A phenylalanine on a surface helix marks this site on 6,7-dimethyl-8-ribityllumazine synthase from Sulfurihydrogenibium sp., with arginines and glutamates nearby. The binder is a helical miniprotein of 67 residues. All structures and binding outcomes here come from computed models of the complex, and none has been measured.

Target sequence: MNIVEGKLSAEGLKFGIVVGRFNSFITERLLEGAIDCILRHGGSKENIEIVKVPGSFEIPLTAKKLAKSGKYDAVICLGAVIRGSTPHFDYVANEVTKGIAQVSLETEVPIGYGILTTDTIEQAVERAGTKMGNKGFDAAMVAIEMANVLKSIG

Starting binder sequence: QFEFKTEFRRDLARNLKDAAKRYKREGYTPEDASRRALKLLRRIGEDNPSVRKAIMMHFDYFLEQIQ

A model of the two together, with the target as the first chain:
């Protein structure tokens, strides 16, 4: 029996991060969490590229551009869709999720999913907190592990 | 840069006003709803110096929006 697992080491890994500006009081917290995760796992700031886009709807296209470039070991997508403040909430949340999944499958580049889709702003704040309660941190963790898993599959 | 600051202020103010309206629907008095919205604003600035700095830059504006 051969078990393949990805180490939680970001050393030498390159990341493209797409972050939406809509609800930036949340998404900036997600971005800091993602960066903190990468650095705590041995990553380097010079291996991180950050692309800011207007909102979550623009994330899948941008993620596809980054993934197809061949420059990154993983992509991380960060955004905040809050039902009370986001027109067409269900449409945006669904389109972003489907688009990101399609990009990952099409390109075979792992994508850390850090899009908050919450009913209230308090829920978003709770999930964009310190390291253990930050969706951006969690998305980066998945991106690190999956980058290493995929490198091991051969 | 200018558009980013405008978007930050607009988005946060909208969410604070929406939260205050929700608190009132949950049975809080207008004063209590505003106090809770202010507490939420402070919490949003916790643990992130950049967000806190942006909040403080526009603090009076946010206070006006939740009253």
């Amino acid at each position: 029996m051969n078990i393949v697992e990805g180490k939680l080491s970001a050393e030498g890994l390159k990341f493209g991060i797409v972050v939406g500006r809509f609800n930036s009081f949340i998404t900036e917290r997600l971005l800091e969490g993602a960066i903190d995760c990468i650095l705590r796992h041995g990553g380097s700031k010079e291996n991180i590229e950050i692309v800011k886009v207007p909102g979550s709807f623009e994330i899948p296209l941008t993620a596809k551009k980054l993934a197809k470039s061949g420059k990154y070991d993983a992509v991380i997508c960060l955004g905040a869709v809050i039902r009370g403040s986001t027109p067409h909430f269900d449409y945006v949340a669904n389109e972003v999720t489907k688009g990101i999944a399609q990009v990952s499958l099409e390109t075979e580049v792992p994508i850390g999913y850090g899009i908050l889709t919450t009913d209230t702003i308090e829920q978003a704040v709770e999930r964009a907190g310190t390291k253990m309660g930050n969706k951006g941190f969690d998305a980066a963790m998945v991106a690190i592990e999956m980058a290493n898993v995929l490198k091991s599959i051969g | 840069q200018f558009e980013f600051k405008t978007e930050f202020r607009r988005d946060l103010a909208r969410n604070l006003k929406d939260a205050a309206k929700r608190y009132k629907r949950e049975g809080y008095t207008p004063e209590d709803a505003s106090r809770r919205a202010l507490k939420l604003l402070r919490r949003i600035g916790e643990d992130n110096p950049s967000v806190r700095k942006a909040i403080m830059m526009h603090f009076d504006y946010f206070l006006e929006q939740i009253q």

The binder's first helix runs past target Phe22, Asn23 and Phe25 toward Glu122, while its second helix meets target Ile121, Val125 and Arg29. Each mutant is made from, and compared with, the working design, meaning the best design up to that point.

## Mutant 1

Our model estimates that Tyr23Thr with Val51Asn greatly diminishes binding. The mutant has no reliable placement on the target. Binder Tyr23 originally hydrogen-bonds to target Glu122, a reach that threonine probably lacks. Asparagine also puts a polar amide where valine grazes target Phe25, Glu28 and Arg29. Either could contribute, and the starting binder remains the working design.

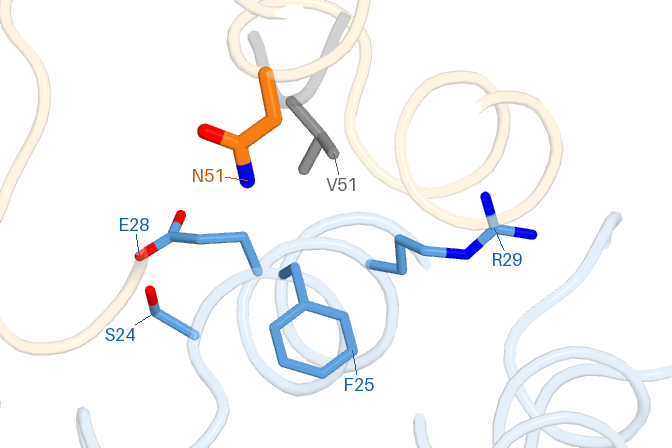
Val51Asn laid onto the earlier pose near target Phe25, Glu28 and Arg29, with the old side chain gray, the new one orange and target residues blue. These views use one predicted model apiece and draw its polar contacts as dashes; only those that persist from model to model count as bonds in the text.

## Mutant 2

Arg10Glu, Tyr23Met and Leu40Met together yield a far looser predicted binder, with no dependable pose. Methionine cannot supply the tyrosine hydroxyl that bonds to target Glu122, and at position 40 it replaces a branched side chain resting on target Ile121 and Glu122. The charge reversal affects a residue that only brushes target Phe22.

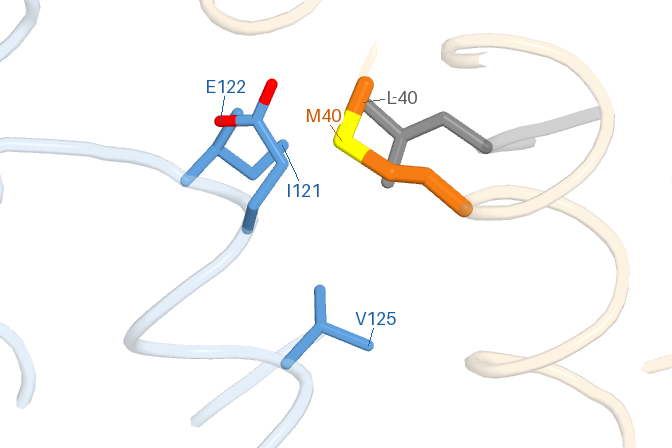
Leu40Met beside target Ile121, Glu122 and Val125.

## Mutant 3

The Asp11Leu, Arg22Asn variant is predicted to be much less able to bind, and its position is unresolved. Binder Asp11 normally lies against target Phe22, Asn23 and Phe25 and hydrogen-bonds to the Asn23 backbone, which a leucine side chain cannot do. Shorter, neutral asparagine cannot reproduce the salt bridge from binder Arg22 to target Glu122.

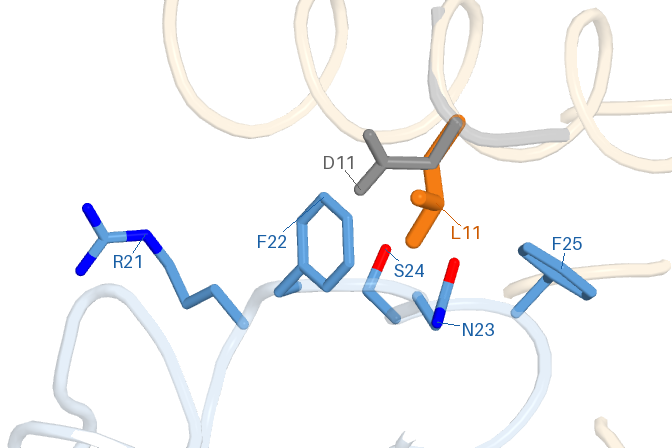
Asp11Leu superimposed on the earlier pose, near target Phe22, Asn23 and Phe25.

## Mutant 4

With Leu12Asn, Arg43Lys and Glu46Trp, the binder is expected to bind far less avidly. No credible complex emerges. Binder Leu12 sits against target Phe25, and an amide is probably a poor partner for that ring. Binder Arg43 contacts target Val125, while Glu46 makes a backbone hydrogen bond to target Arg29, so the part played by its side chain is unclear.

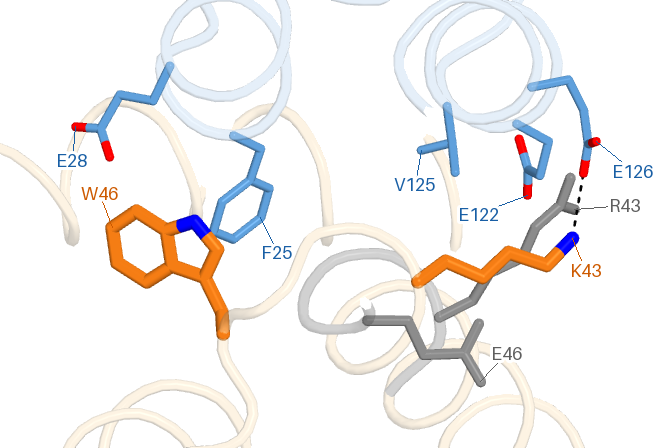
Arg43Lys and Glu46Trp with target Phe25, Glu28, Glu122, Val125 and Glu126.

## Mutant 5

Ala19Leu with Arg43Lys makes predicted binding much weaker. Leucine, like the alanine, only skims target Ile121, now also brushing Glu122. Lysine keeps the contact with target Val125 and adds a backbone hydrogen bond to Arg29. Elsewhere, binder Arg14 and Leu40 gain packing, but loop residues Asp47 and Asn48 lose their contacts with target Thr130 and Arg29. These mixed changes do not readily explain so large a decline.

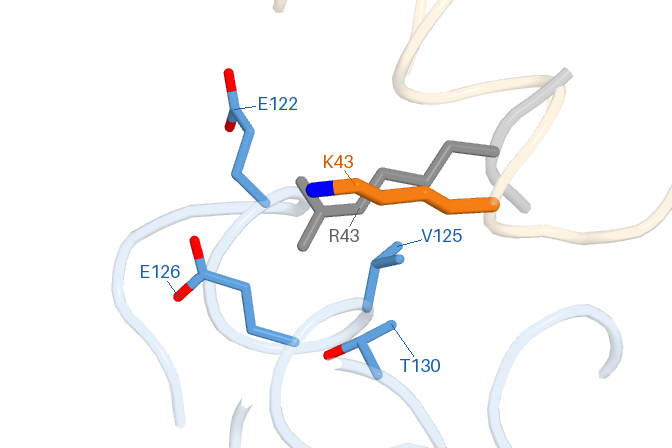
Arg43Lys beside target Glu122, Val125, Glu126 and Thr130.

## Mutant 6

The model estimates that Leu12Lys with Val51Ile sharply diminishes binding, and it cannot place the mutant with certainty. Lysine brings a charge to the position where leucine covers target Phe25, plausibly a costly exchange. Isoleucine adds just one carbon to a residue at the edge of the same ring, and its own effect cannot be separated here.

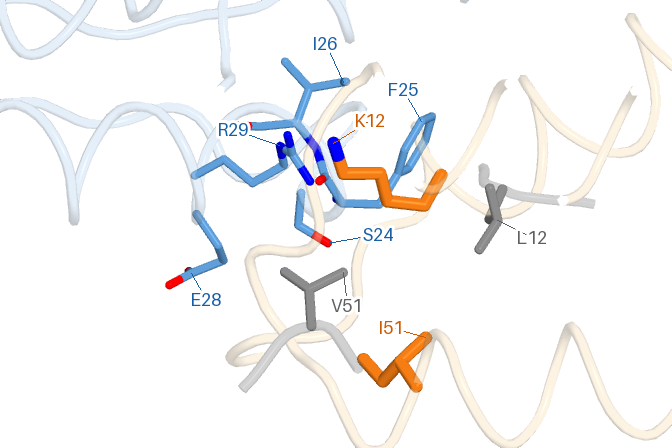
Leu12Lys and Val51Ile overlaid on the earlier pose, near target Phe25, Glu28 and Arg29.

## Mutant 7

Tyr23Arg, Leu40Ala and Ile44Met, applied together, are expected to yield a much looser binder. No trustworthy pose shows whether arginine could pair with target Glu122 in place of tyrosine. Alanine removes most of the side chain that meets target Ile121, and flexible methionine may fit between target Phe25 and Val125 less well than the β-branched isoleucine.

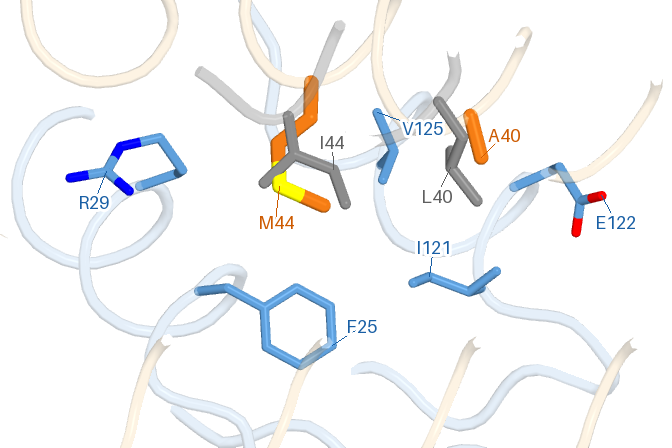
Ile44Met and Leu40Ala with target Phe25, Arg29, Ile121, Glu122 and Val125.

## Mutant 8

The Glu7Phe, Asp11Ala, Val51Ala variant is computed to be far less able to bind and has no well-defined pose. It removes the carboxylates through which binder Glu7 pairs with target Arg21 and Asp11 bonds to the backbone of target Asn23. It also trims the light contact from position 51 to target Phe25.

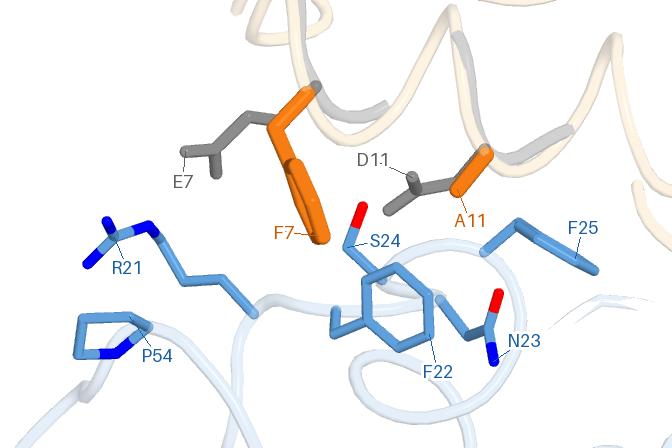
Asp11Ala and Glu7Phe laid onto the earlier pose, near target Arg21, Phe22, Asn23 and Phe25.

## Mutant 9

With Glu7Ile and Arg43Tyr, the binder is predicted to bind much less avidly. Isoleucine merely grazes target Arg21, so the salt bridge is gone. Tyrosine rests on target Glu122 as well as Val125, and binder Asp18 reaches target Gly84. However, binder Phe8, Asp11 and Leu40 lose contact with target Ser24, Phe25 and Ile121, respectively. The new packing apparently cannot offset these losses.

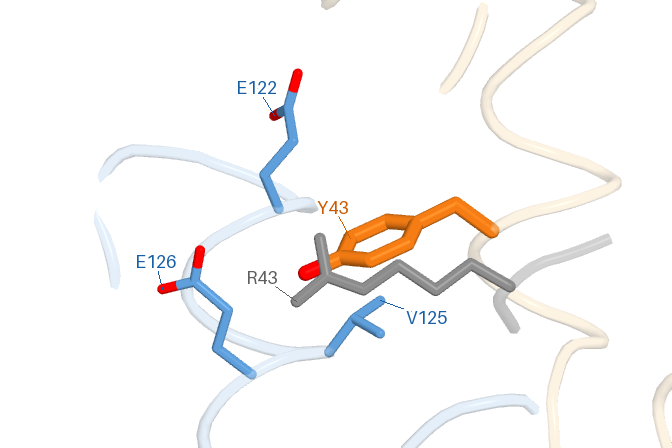
Arg43Tyr beside target Glu122, Val125 and Glu126.

## Mutant 10

Combining Leu12Glu, Arg22Thr and Arg43Trp makes computed binding far weaker and leaves the docking uncertain. A carboxylate replaces the leucine on target Phe25, threonine cannot form the salt bridge to target Glu122, and a bulky indole replaces the arginine lying on target Val125. Any of these could be responsible. The working design is still the starting binder.

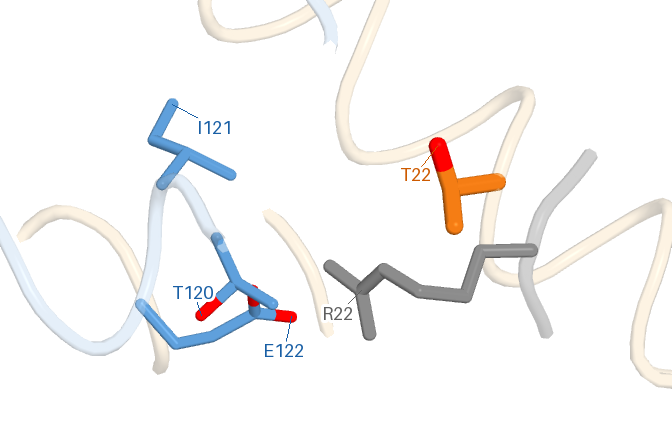
Arg22Thr superimposed on the earlier pose, near target Thr120, Ile121 and Glu122.

## Mutant 11

Our model estimates that Phe4His, Ala20Leu and Val51Ile together boost binding. Binder Phe4 lies on target Ser24 and Glu28, whereas histidine, whose ring nitrogens can hydrogen-bond, contacts and bonds to target Arg21. Isoleucine turns the glancing contacts of valine into packing against target Phe25 and Arg29. Position 20 makes no steady contact in either form. Binder Phe8 loses target Ser24, and Asn48 loses target Arg29.

No substitution is isolated, but the presence of Val51Ile here points to Leu12Lys as the likelier liability in mutant 6. All three substitutions enter the working design.

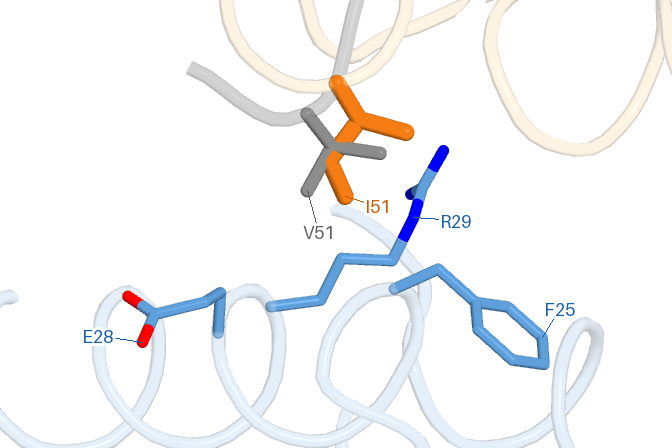
Val51Ile beside target Phe25, Glu28 and Arg29.

## Mutant 12

Phe8Leu and Asp18Pro yield a looser predicted binder and are not retained. Leucine still lies on target Phe25, and proline moves against target Gly84. Binder Asp11 gains a hydrogen bond to the backbone of target Ser24 but loses Phe22. The packing of binder His4 on target Arg21 and the backbone bond from Ile44 to target Arg29 also disappear. Proline lacks a backbone NH and may distort the first helix, which could explain such scattered changes.

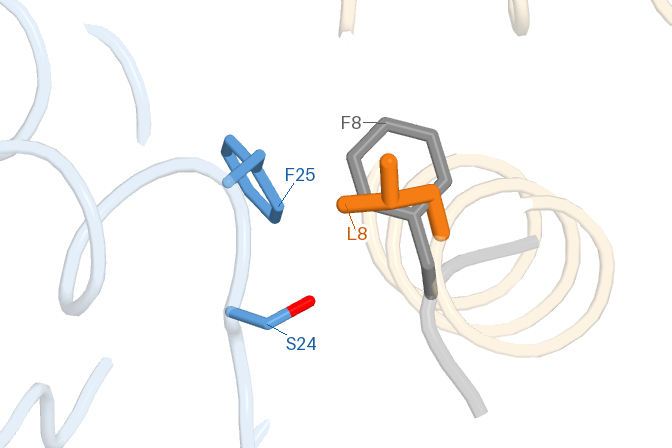
Phe8Leu beside target Ser24 and Phe25.

## Mutant 13

The Leu12Phe, Asn15Tyr, Gly45Ala variant is predicted to be much less able to bind, with no convincing pose. Binder Asn15 hydrogen-bonds to target Asn23 while fitting against Phe25 and Ile121. Aromatic rings at both 12 and 15 may overcrowd this region. Alanine also adds a methyl group where glycine passes close to target Arg29.

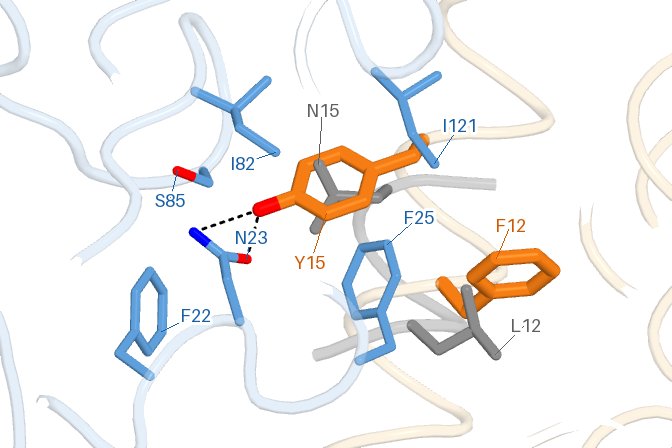
Asn15Tyr and Leu12Phe with target Asn23, Phe25, Ser85 and Ile121.

## Mutant 14

With Glu7Lys, Arg22Asp and Arg43Tyr, the binder is expected to bind far less avidly. The model finds no secure placement. Both charge reversals would set like charges together, lysine facing target Arg21 and aspartate facing target Glu122. Tyrosine also forfeits the salt bridge that binder Arg43 makes with target Glu126 in the current working design.

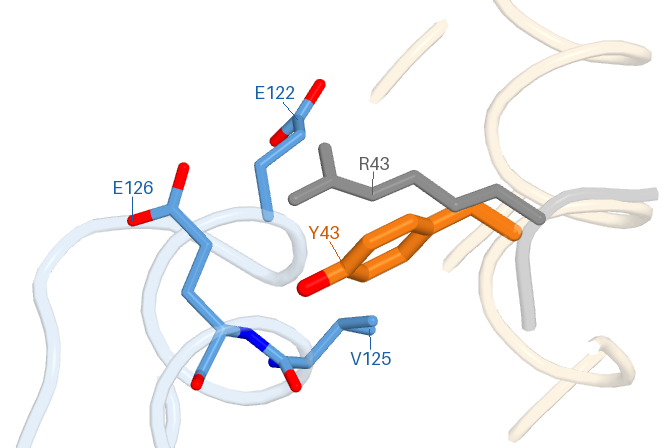
Arg43Tyr overlaid on the earlier pose, near target Glu122, Val125 and Glu126.

## Mutant 15

Glu7Tyr, Arg14Phe and Arg22Ser make predicted binding much weaker, again without a reliable pose. Neutral side chains cannot keep the salt bridges to target Arg21 and Glu122, so lost attraction may be enough to explain the result, even without repulsion. Whether phenylalanine could take over the packing of binder Arg14 on target Phe22 remains unknown.

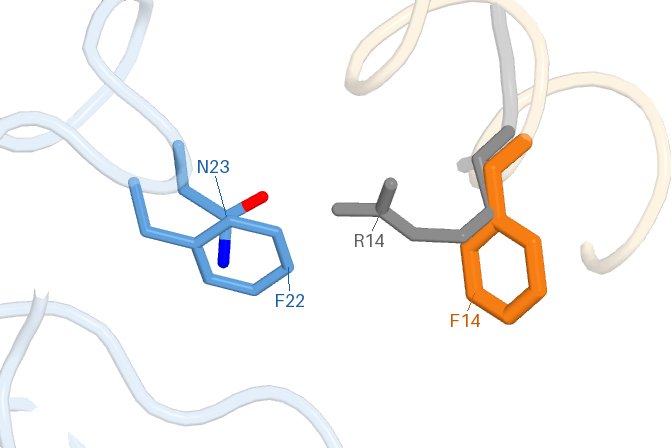
Arg14Phe beside target Phe22 and Asn23.

## Mutant 16

The model estimates that Ile44Val with Ser50Lys boosts binding. Valine gives up the contact with target Val125 but keeps the packing on Phe25 and the backbone hydrogen bond to Arg29. Serine at position 50 of the third helix has no steady partner, whereas the longer, positive lysine forms a salt bridge with target Glu28. That pair is a plausible source of the gain, although it is not tested alone. Both substitutions join the working design.

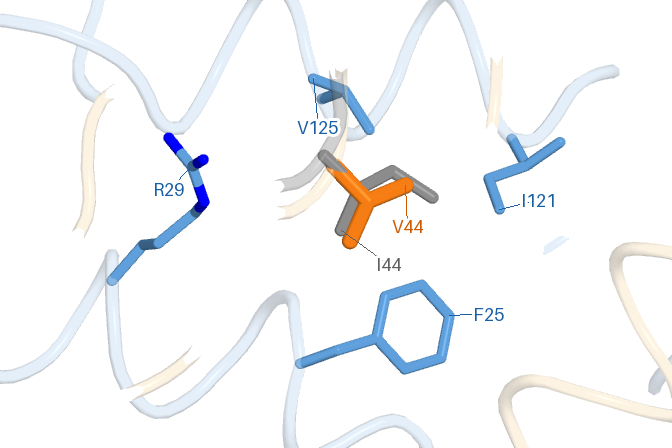
Ile44Val with target Phe25, Arg29, Ile121 and Val125.

## Mutant 17

Arg10Met, Asn15Gln and Ile51Gln are expected to yield a far looser binder, whose orientation is unresolved. Glutamine at 15 keeps the amide, but its extra length may misalign the hydrogen bond to target Asn23. At 51 it puts a polar group where isoleucine meets target Phe25 and Arg29. Binder Arg10 has only a marginal contact with target Phe22 to lose.

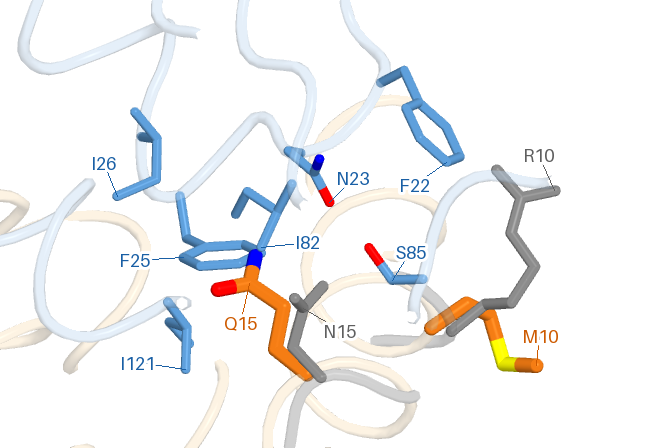
Asn15Gln and Arg10Met laid onto the earlier pose, near target Phe22, Asn23, Phe25 and Ile121.

## Mutant 18

The Asp11Asn, Arg22Gln, Asp47Glu variant is computed to be far less able to bind, and no firm pose is found. All three residues stay polar, but glutamine lacks the charge to pair with target Glu122, and asparagine may accept a hydrogen bond from the target Asn23 backbone less well than aspartate. Binder Asp47 only brushes target Arg29, so the effect of lengthening it is unclear.

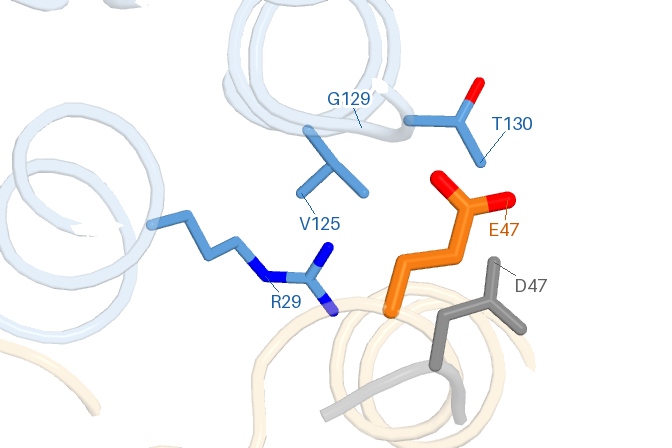
Asp47Glu superimposed on the earlier pose, near target Arg29, Gly129 and Thr130.

## Mutant 19

With Glu3Ile, Leu40Val and Asn48Ser, the binder is predicted to bind more avidly. Binder Glu3 has no steady contact, whereas isoleucine settles on target Glu28 and removes a negative charge from its vicinity. The smaller valine preserves the packing on target Ile121 and Glu122. Serine keeps the hydrogen bond that Asn48 makes to target Glu32 and adds contact with Arg29.

Elsewhere, binder Asp11 regains target Phe25, Arg43 makes a backbone hydrogen bond to target Arg29, and Asp47 meets target Gly129. The smaller side chains may allow closer seating, though credit cannot be divided. All three substitutions are kept.

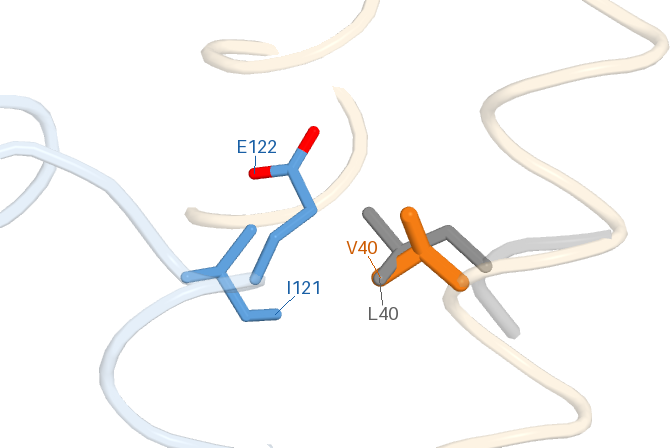
Leu40Val beside target Ile121 and Glu122.

## The resulting design and the target's preferences

Mutant 19 is the best design overall, with a confidently modelled interface and far better predicted binding than the start. It carries Glu3Ile, Phe4His, Ala20Leu, Leu40Val, Ile44Val, Asn48Ser, Ser50Lys and Val51Ile.

Final binder sequence: QFIHKTEFRRDLARNLKDALKRYKREGYTPEDASRRALKVLRRVGEDSPKIRKAIMMHFDYFLEQIQ

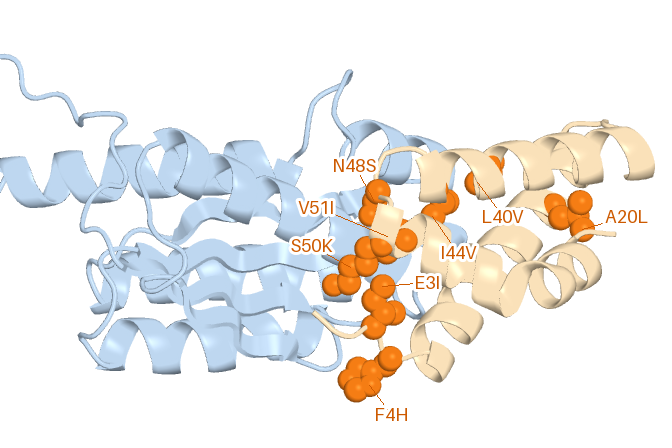
The final complex, with the target pale blue, the binder pale orange and the side chains that differ from the start shown as orange spheres.

Because every mutant combines substitutions, preferences at single positions are inferences. The predictions favor a hydrophobic cover over target Phe25, supplied by binder Phe8, Leu12 and Val44, with compact aliphatic residues nearby: Val40 on target Ile121, and Ile51 on target Glu28 and Arg29. Beside this cover they favor short polar side chains, with Asp11 bonding to the backbone of target Asn23 and Asn15 to target Asn23 and Ser85.

Around the rim, the models favor complementary charges and hydrogen bonds. Binder Glu7 pairs with target Arg21, Arg22 and Tyr23 hold target Glu122, and Arg43 lies along target Val125. Binder Asp47 and Ser48 engage target Arg29, Thr130 and Glu32. Binder Lys50 pairs with target Glu28, although it also approaches the like charge of target Lys52. Binder His4 keeps no steady contact in the final model, so its role is uncertain.

The predictions argue against neutralizing or reversing the charges at binder positions 7 and 22, placing polar residues at 12 or 51, enlarging Asn15, or putting proline in the first helix. Replacements of Asp11, Tyr23 and Arg43 likewise appear only in mutants predicted to bind much more weakly. The favored designs preserve these residues, adjust the size of aliphatic side chains and add contacts at the edge of the site.